# Side-chain replacements in a minibinder against a putative oxidoreductase

Target, a putative oxidoreductase: MNPPIEDWSGKRVWLLGASSGIGAALGRLLLARGARVAFSARNAARLAEVAGDGERALVLPCDAADHASLQAAWEKLLLAWGGVDVALYVAGDYLPMRAWDLDVERARQMIDINFAGAVSFAACVVPQLLRQGGGQIGFVASVAGYRGLPKSLIYGPTKAALINFAEALYLDLQAKGIGVRVINPGFVATPLTAKNDFAMPALLTPEQAAQETIDGFAGSAFEIHFPKRFTRVVKLLAHLPYRIYFPLLRRFVDR

Starting binder: MTLKEVKRSLARLEAALRRAGYDDDDPEVKRLRQEFRDAFEEFIQQVARDYQENGLKADNEDN

Co-folded model of the target and the binder:
């Protein structure tokens, strides 16, 4: 179980993927809750816009797919704050692919952002959390990572890899007093989800997803997942025998 | 339709599969598979409607 966080005042939070979507909404909400927030993403102008000009916001541009860039941003954070209380990897990309349109370069780019960047992020953060004897690291994955779904040929595997990675980190770090969280949202309204793919029930705004994430940190669970009725159905799907699963999903493959 | 009802339909299908030695052509397996599919689709449609009307407050654990 993880240490609950109910009071964010003074918490030092690093958000990678913070220029748009859930990351931007989460950063603004955490600032409103009194946290110190470091905002990282590639687009420095967009980061500055999201972060505003308050003293508790720190803008640290970096590219999640470039380990050296990510490490440089991390070093600046350490110089400014001396440590971190919560580090969240929110960066992600969605590129739908079908088996007949598989593009290895685009697939590798998605793997780099959705998974390899999270490994780089953990490599920077975990040694510091161990030195501190506390703090938490978290990863925004997706319900799409629970099981293979239509139109998630590469996206799904990258999010599944992230979930598995977070599980392994939890096993290594829990006894050392370090929290590990995976955040599994359902569908969130972003430019990447702009159309009716798979009849998006329970579509959330980025602001709703950010609020659910913060509410989840007030508990001790490894997995923060929402909205609960939807995510529980997808969890049921993830445990079905293939004999039941594939016939059930077949009618959604060619939409 | 509730999540408990969907899980009950699944449990009936799983039991029928075991009784039939996992024969997908068994008439009872076919019937229960269709019942489970119908229950699942009805529940998903209901979740979509509830979210549309009530936002995240539509979450209910006790059905």
């Amino acid at each position: 179980m993880n240490p609950p966080i109910e009071d964010w005042s003074g918490k030092r939070v690093w958000l990678l993927g913070a220029s748009s979507g859930i990351g931007a909404a989460l950063g603004r909400l955490l600032l409103a809750r009194g946290a110190r927030v470091a905002f990282s993403a590639r687009n420095a102008a967009r980061l500055a816009e999201v972060a505003g000009d308050g003293e508790r916001a720190l803008v640290l541009p970096c590219d999640a797919a470039d380990h050296a860039s990510l490490q440089a941003a991390w070093e600046k954070l350490l110089l400014a704050w001396g440590g971190v209380d919560v580090a969240l990897y929110v960066a992600g990309d969605y590129l739908p692919m079908r088996a007949w349109d598989l593009d290895v370069e685009r697939a590798r780019q998605m793997i780099d952002i959705n998974f390899a960047g999270a490994v780089s992020f953990a490599a920077c953060v975990v040694p510091q959390l161990l030195r501190q004897g506390g703090g938490q690291i978290g990863f925004v994955a997706s319900v799409a990572g629970y099981r293979g779904l239509p139109k998630s040929l590469i996206y799904g595997p990258t999010k599944a890899a992230l979930i598995n990675f977070a599980e392994a980190l939890y096993l290594d770090l829990q006894a050392k007093g370090i929290g590990v969280r995976v955040i599994n949202p359902g569908f969130v309204a972003t430019p990447l989800t702009a159309k009716n793919d798979f009849a998006m029930p329970a579509l959330l705004t980025p602001e709703q997803a950010a609020q659910e994430t913060i509410d989840g940190f007030a508990g001790s669970a490894f997995e923060i997942h929402f909205p609960k009725r939807f995510t529980r159905v997808v969890k049921l799907l993830a445990h079905l025998p293939y004999r039941i699963y594939f016939p059930l999903l077949r009618r959604f493959v060619d939409r | 339709m509730t999540l408990k009802e969907v899980k009950r339909s699944l449990a009936r299908l799983e039991a029928a599969l075991r009784r039939a030695g996992y024969d997908d052509d068994d008439p009872e397996v076919k019937r229960l598979r269709q019942e489970f599919r119908d229950a699942f689709e009805e529940f998903i449609q209901q979740v979509a409607r509830d979210y549309q009307e009530n936002g995240l407050k539509a979450d209910n654990e006790d059905n």

All structures and binding effects described here are computed, and none has been measured.

## Candidate 1: leucine in place of Arg33

Arg33, on the binder's second helix, hydrogen-bonds to the backbone of target Arg243. The replacement ranks better than the start and becomes the reference, the design that further replacements build on.

Leu33 rests against target Pro247, Leu248 and Arg251, and the binder shifts, trading first-helix contacts at target Arg243 and Ile244 for others at Val233 and Leu236. Added nonpolar packing may explain the gain.

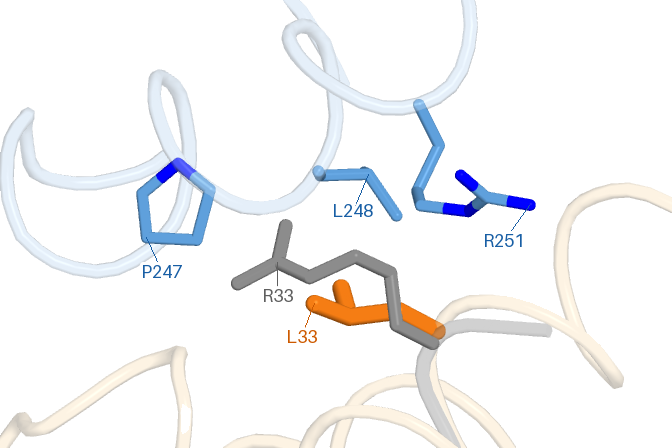
Leucine (orange) in place of Arg33 (gray, overlaid on the new pose), with target Pro247, Leu248 and Arg251 in blue. The close-ups each come from a single predicted structure, whose polar contacts are dashed; some don't hold up in repeat predictions, and the text doesn't count them.

## Candidate 2: tyrosine in place of Glu14, tryptophan in place of Phe36

Glu14, on the first helix, touches target Ile244, while Phe36, on the second, touches target Leu248. The pair comes out behind in the prediction.

Tyr14 keeps its neighbour and Trp36 also reaches target Leu237 and Phe252, but binder Lys7 leaves target Leu236. The larger rings may disturb the fit elsewhere.

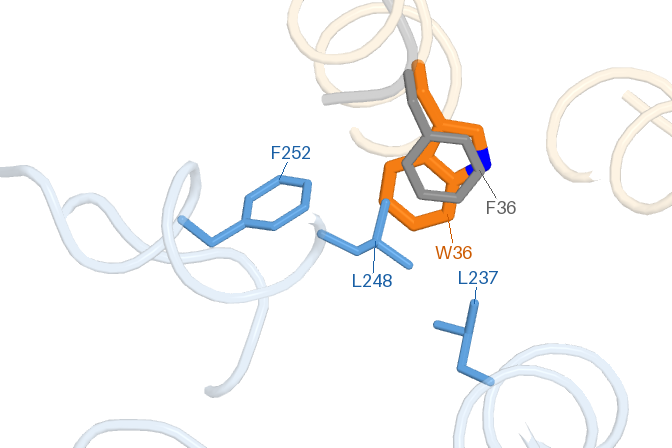
Tryptophan in place of Phe36, with target Leu237, Leu248 and Phe252.

## Candidate 3: methionine in place of Gln34, tyrosine in place of Phe36, arginine in place of Asp62

On the second helix, Gln34 grazes target Arg251 and Phe36 meets target Leu248; Asp62, in the tail, has no lasting partner. This candidate is a poorer predicted binder.

The new residues behave much like the old, but binder Arg37 loses its hydrogen bond to the target's Arg251 backbone. Tyrosine's hydroxyl may suit the nonpolar patch poorly, though it is not tested alone.

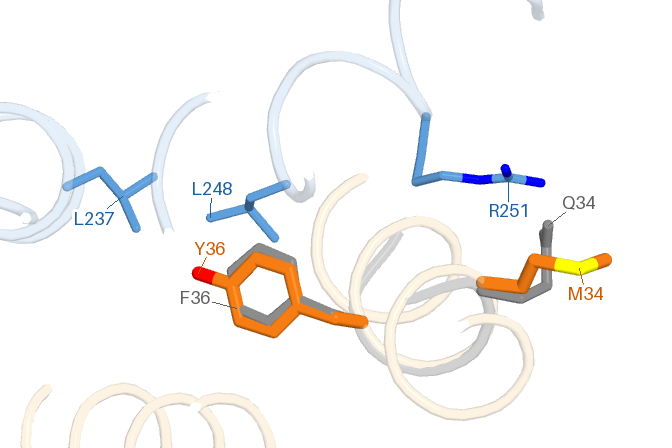
Tyrosine in place of Phe36 and methionine in place of Gln34, with target Leu237, Leu248 and Arg251.

## Candidate 4: valine in place of Phe40

Phe40, midway along the second helix, lies against target Val233 and Phe252. Valine ranks about the same, so candidate 1 remains the reference.

Val40 meets target Leu237 and Leu248 in a shifted pose that restores contacts around target Arg243 and Ile244 and gives up others at Val233 and Leu236. These changes plausibly cancel.

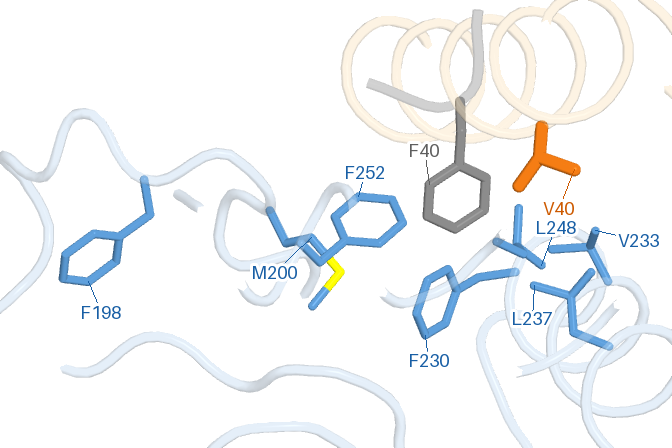
Valine in place of Phe40, with target residues including Val233, Leu237, Leu248 and Phe252.

## Candidate 5: arginine in place of Leu3, methionine in place of Ile44, serine in place of Asp50

Leu3, on the first helix, touches target Val233. On the second, Ile44 contacts target Pro201 and Phe230, and Asp50 forms a salt bridge with target Arg229. The combination ranks far worse.

The binder can no longer be placed reliably. Adding a charge beside a nonpolar surface and removing a salt bridge are both possible causes.

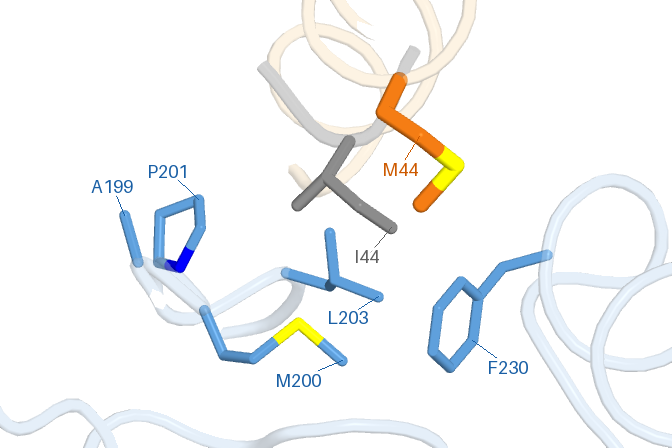
Methionine in place of Ile44, overlaid on the earlier pose near target Met200, Pro201 and Phe230.

## Candidate 6: arginine in place of Leu33, glutamine in place of Arg37

Leu33 covers target Pro247, Leu248 and Arg251. One turn along, Arg37 leans on target Arg251 and Phe252 and bonds to the Arg251 backbone. This candidate is predicted to bind better and becomes the reference.

Arg33 regains its bond to target Arg243, and the first helix moves back toward target Ile244. Gln37 touches target Leu248 and hydrogen-bonds with Arg251. Only Gln37 now differs from the start, so it accounts for the gain over that design, probably by removing a positive charge beside target Arg251.

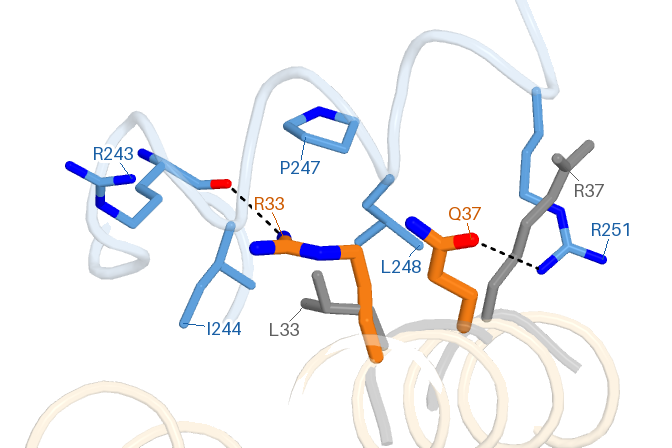
Glutamine in place of Arg37 and arginine in place of Leu33, with the old binder overlaid on the new pose near target Arg243, Leu248 and Arg251.

## Candidate 7: tryptophan in place of both Leu13 and Asp24

Leu13, on the first helix, sits against target Ile244, and Asp24, in the following loop, pairs with the charge of target Arg243. The result is a far poorer predicted binder.

No dependable pose emerges. The salt bridge is necessarily lost, and the bulky rings may crowd this end of the site.

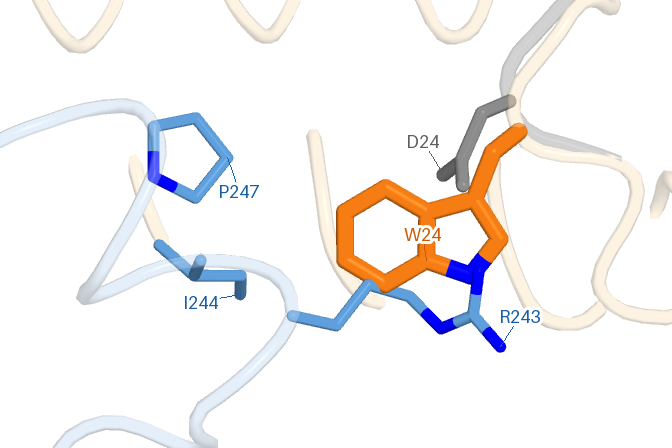
Tryptophan in place of Asp24, overlaid on the earlier pose near target Arg243, Ile244 and Pro247.

## Candidate 8: valine in place of Phe36

In the reference, Phe36 spans target Leu240, Ile244 and Leu248. The replacement is expected to hurt binding.

Val36 reaches only Leu248, and the first helix loses contacts with target Arg243 and Ile244. Valine seems too short to bridge the patch; since candidates with larger rings also fell behind, phenylalanine may be a particularly close fit.

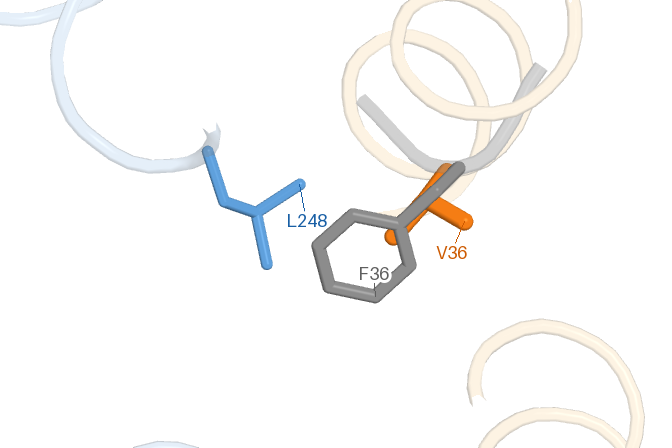
Valine in place of Phe36, with the old binder overlaid on the new pose beside target Leu248.

## Candidate 9: leucine in place of Phe40, glutamate in place of Ala58

Phe40 nestles among target Val233, Leu237, Leu248 and Phe252, while the backbone of Ala58, on the third helix, hydrogen-bonds to target Arg229. Together the replacements come out far behind in the prediction.

The pose is too uncertain to read. Valine was tolerated at position 40, which casts suspicion on Glu58, but that was in a different reference.

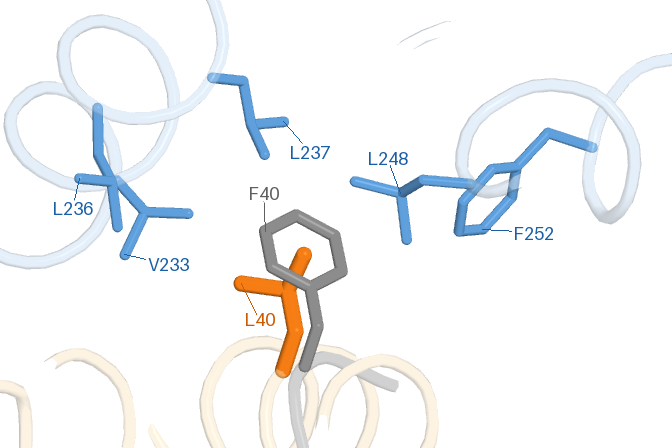
Leucine in place of Phe40, with target Val233, Leu236, Leu237, Leu248 and Phe252.

## Candidate 10: tryptophan in place of Glu14, glutamate in place of Gln46, serine in place of Asp59

Glu14 brushes target Pro241 and Ile244, and Gln46 has no consistent contact. Asp59, on the third helix, touches target Pro227 and Lys228 and bonds to the backbone of Lys228 and Arg229. This candidate ranks far worse.

Trp14 settles against target Pro241 and Ile244, but Ser59 only skims target Arg229, and binder Tyr51 loses its bond to that residue's backbone. The missing hydrogen bonds may outweigh the added packing.

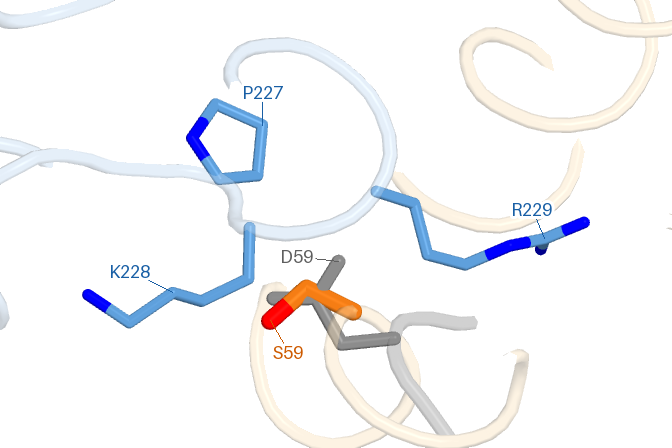
Serine in place of Asp59, with target Pro227, Lys228 and Arg229.

## Candidate 11: isoleucine in place of Leu17, leucine in place of Arg33, methionine in place of Gln37

Leu17, on the first helix, contacts target Arg243 and Ile244; Arg33 and Gln37 hydrogen-bond to target Arg243 and Arg251 respectively. The prediction is about level, leaving candidate 6 as the reference.

Ile17 keeps the same partners, Leu33 meets target Ile244 and Pro247, and Met37 lies along target Pro247, Leu248 and Arg251. Nonpolar contact may roughly repay the lost side-chain hydrogen bonds.

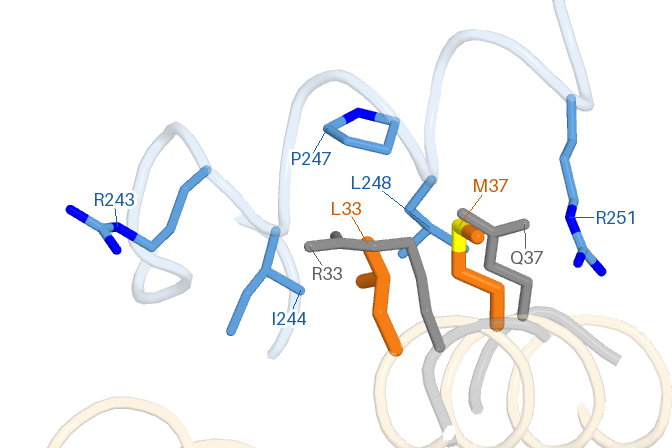
Methionine in place of Gln37 and leucine in place of Arg33, near target Ile244, Pro247, Leu248 and Arg251.

## Candidate 12: phenylalanine in place of Gln37, leucine in place of Ile44, isoleucine in place of Ala48

Along the second helix, Gln37 engages target Leu248 and Arg251, Ile44 touches target Val233, and Ala48 has no regular partner. The set comes out ahead in the prediction and is carried forward.

Phe37 covers target Pro247, Leu248 and Arg251, Leu44 fits among target Phe230, Val233 and Phe252, and Ile48 reaches target Met200 and Pro201. This longer hydrophobic face probably outweighs losses such as binder Arg33's hydrogen bond, though no single replacement can take the credit.

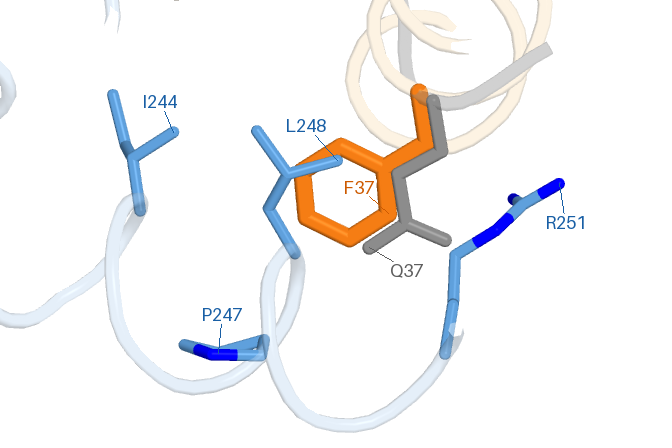
Phenylalanine in place of Gln37, with target Ile244, Pro247, Leu248 and Arg251.

## Candidate 13: isoleucine in place of Tyr51

Tyr51, late in the second helix, contacts target Leu203, Pro227, Arg229 and Phe230 and bonds to the Arg229 backbone. Isoleucine leaves the ranking essentially unchanged and is not kept.

Ile51 retains only target Pro227. The contacts do not explain why this costs so little.

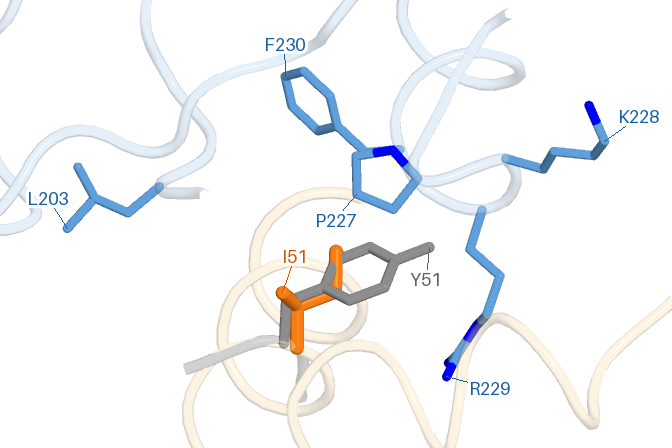
Isoleucine in place of Tyr51, near target Leu203, Pro227, Arg229 and Phe230.

## Candidate 14: isoleucine in place of Phe37, lysine in place of Ala58

Phe37 lies over target Pro247, Leu248 and Arg251, and Ala58 now makes only glancing contact with target Arg229. The pair is predicted to bind worse, so candidate 12 stays the reference.

Both positions keep their neighbours, but binder Leu44 loses target Val233 and binder Tyr51 loses target Phe230. Branched isoleucine may seat the helix differently, or lysine may be repelled by target Arg229.

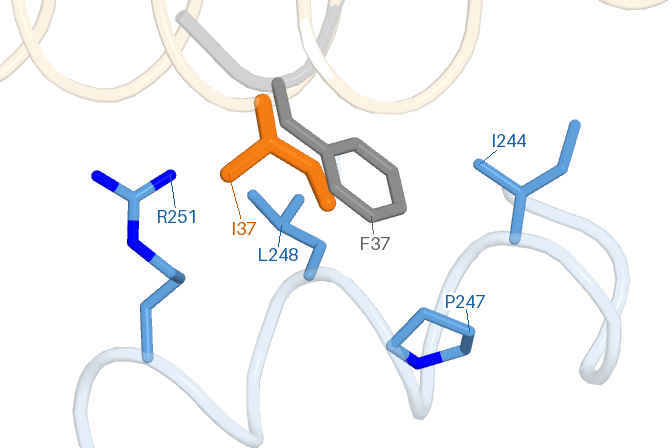
Isoleucine in place of Phe37, with target Ile244, Pro247, Leu248 and Arg251.

## Candidate 15: lysine in place of Phe43

Phe43, on the second helix, rests on target Val233. The candidate is a better predicted binder and becomes the reference.

Lys43 sits near the like charge of target Arg229, which does not explain a gain. The benefit may be indirect: binder Ile48 picks up target Phe230 and binder Asn63 picks up Arg229, although binder Asp59 loses its bond to the Arg229 backbone.

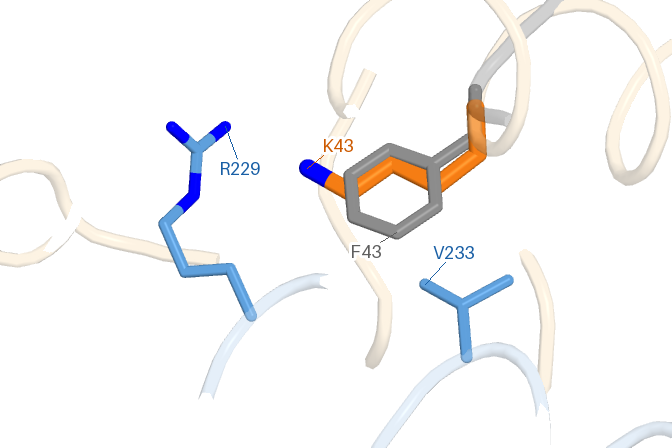
Lysine in place of Phe43, with target Arg229 and Val233.

## The resulting design and what the predictions favor

Candidate 15 is the best overall: MTLKEVKRSLARLEAALRRAGYDDDDPEVKRLRQEFFDAFEEKLQQVIRDYQENGLKADNEDN

It carries Phe37, Lys43, Leu44 and Ile48, ranks far better than the start, and has a confidently predicted interface.

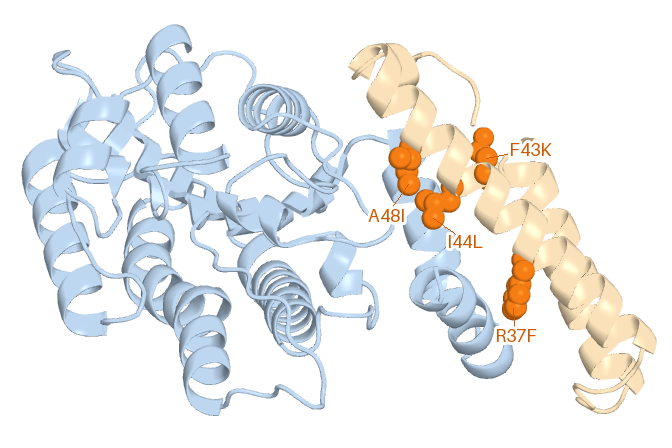
The whole final complex, with the target pale blue, the binder pale orange and side chains that differ from the start as orange spheres.

The predictions favor a continuous hydrophobic face on the binder's second helix. Phe36, Phe37 and Phe40 cover the target's nonpolar surface between Val233 and Phe252, and aliphatic Leu44 and Ile48 extend the face toward target Phe230 and Pro201. First-helix Leu13 and Leu17 add contact at target Ile244.

Around this core, they favor acidic residues facing the target's basic rim: binder Asp24 at Arg243, Asp38 and Glu41 at Arg251, Asp50 at Arg229, and Asp59 at the Lys228 backbone. Candidates lacking Asp24, Asp50 or Asp59 all rank far worse, though each carries other replacements. Position 43 does better with lysine than phenylalanine, and positions 40 and 51 each tolerate a smaller branched side chain in the setting tried.

The predictions argue most directly against arginine at binder position 37 and valine at 36. From combined replacements only, they also caution against larger rings at 36, tryptophan at 13 or 24, and charged side chains at 3 or 58.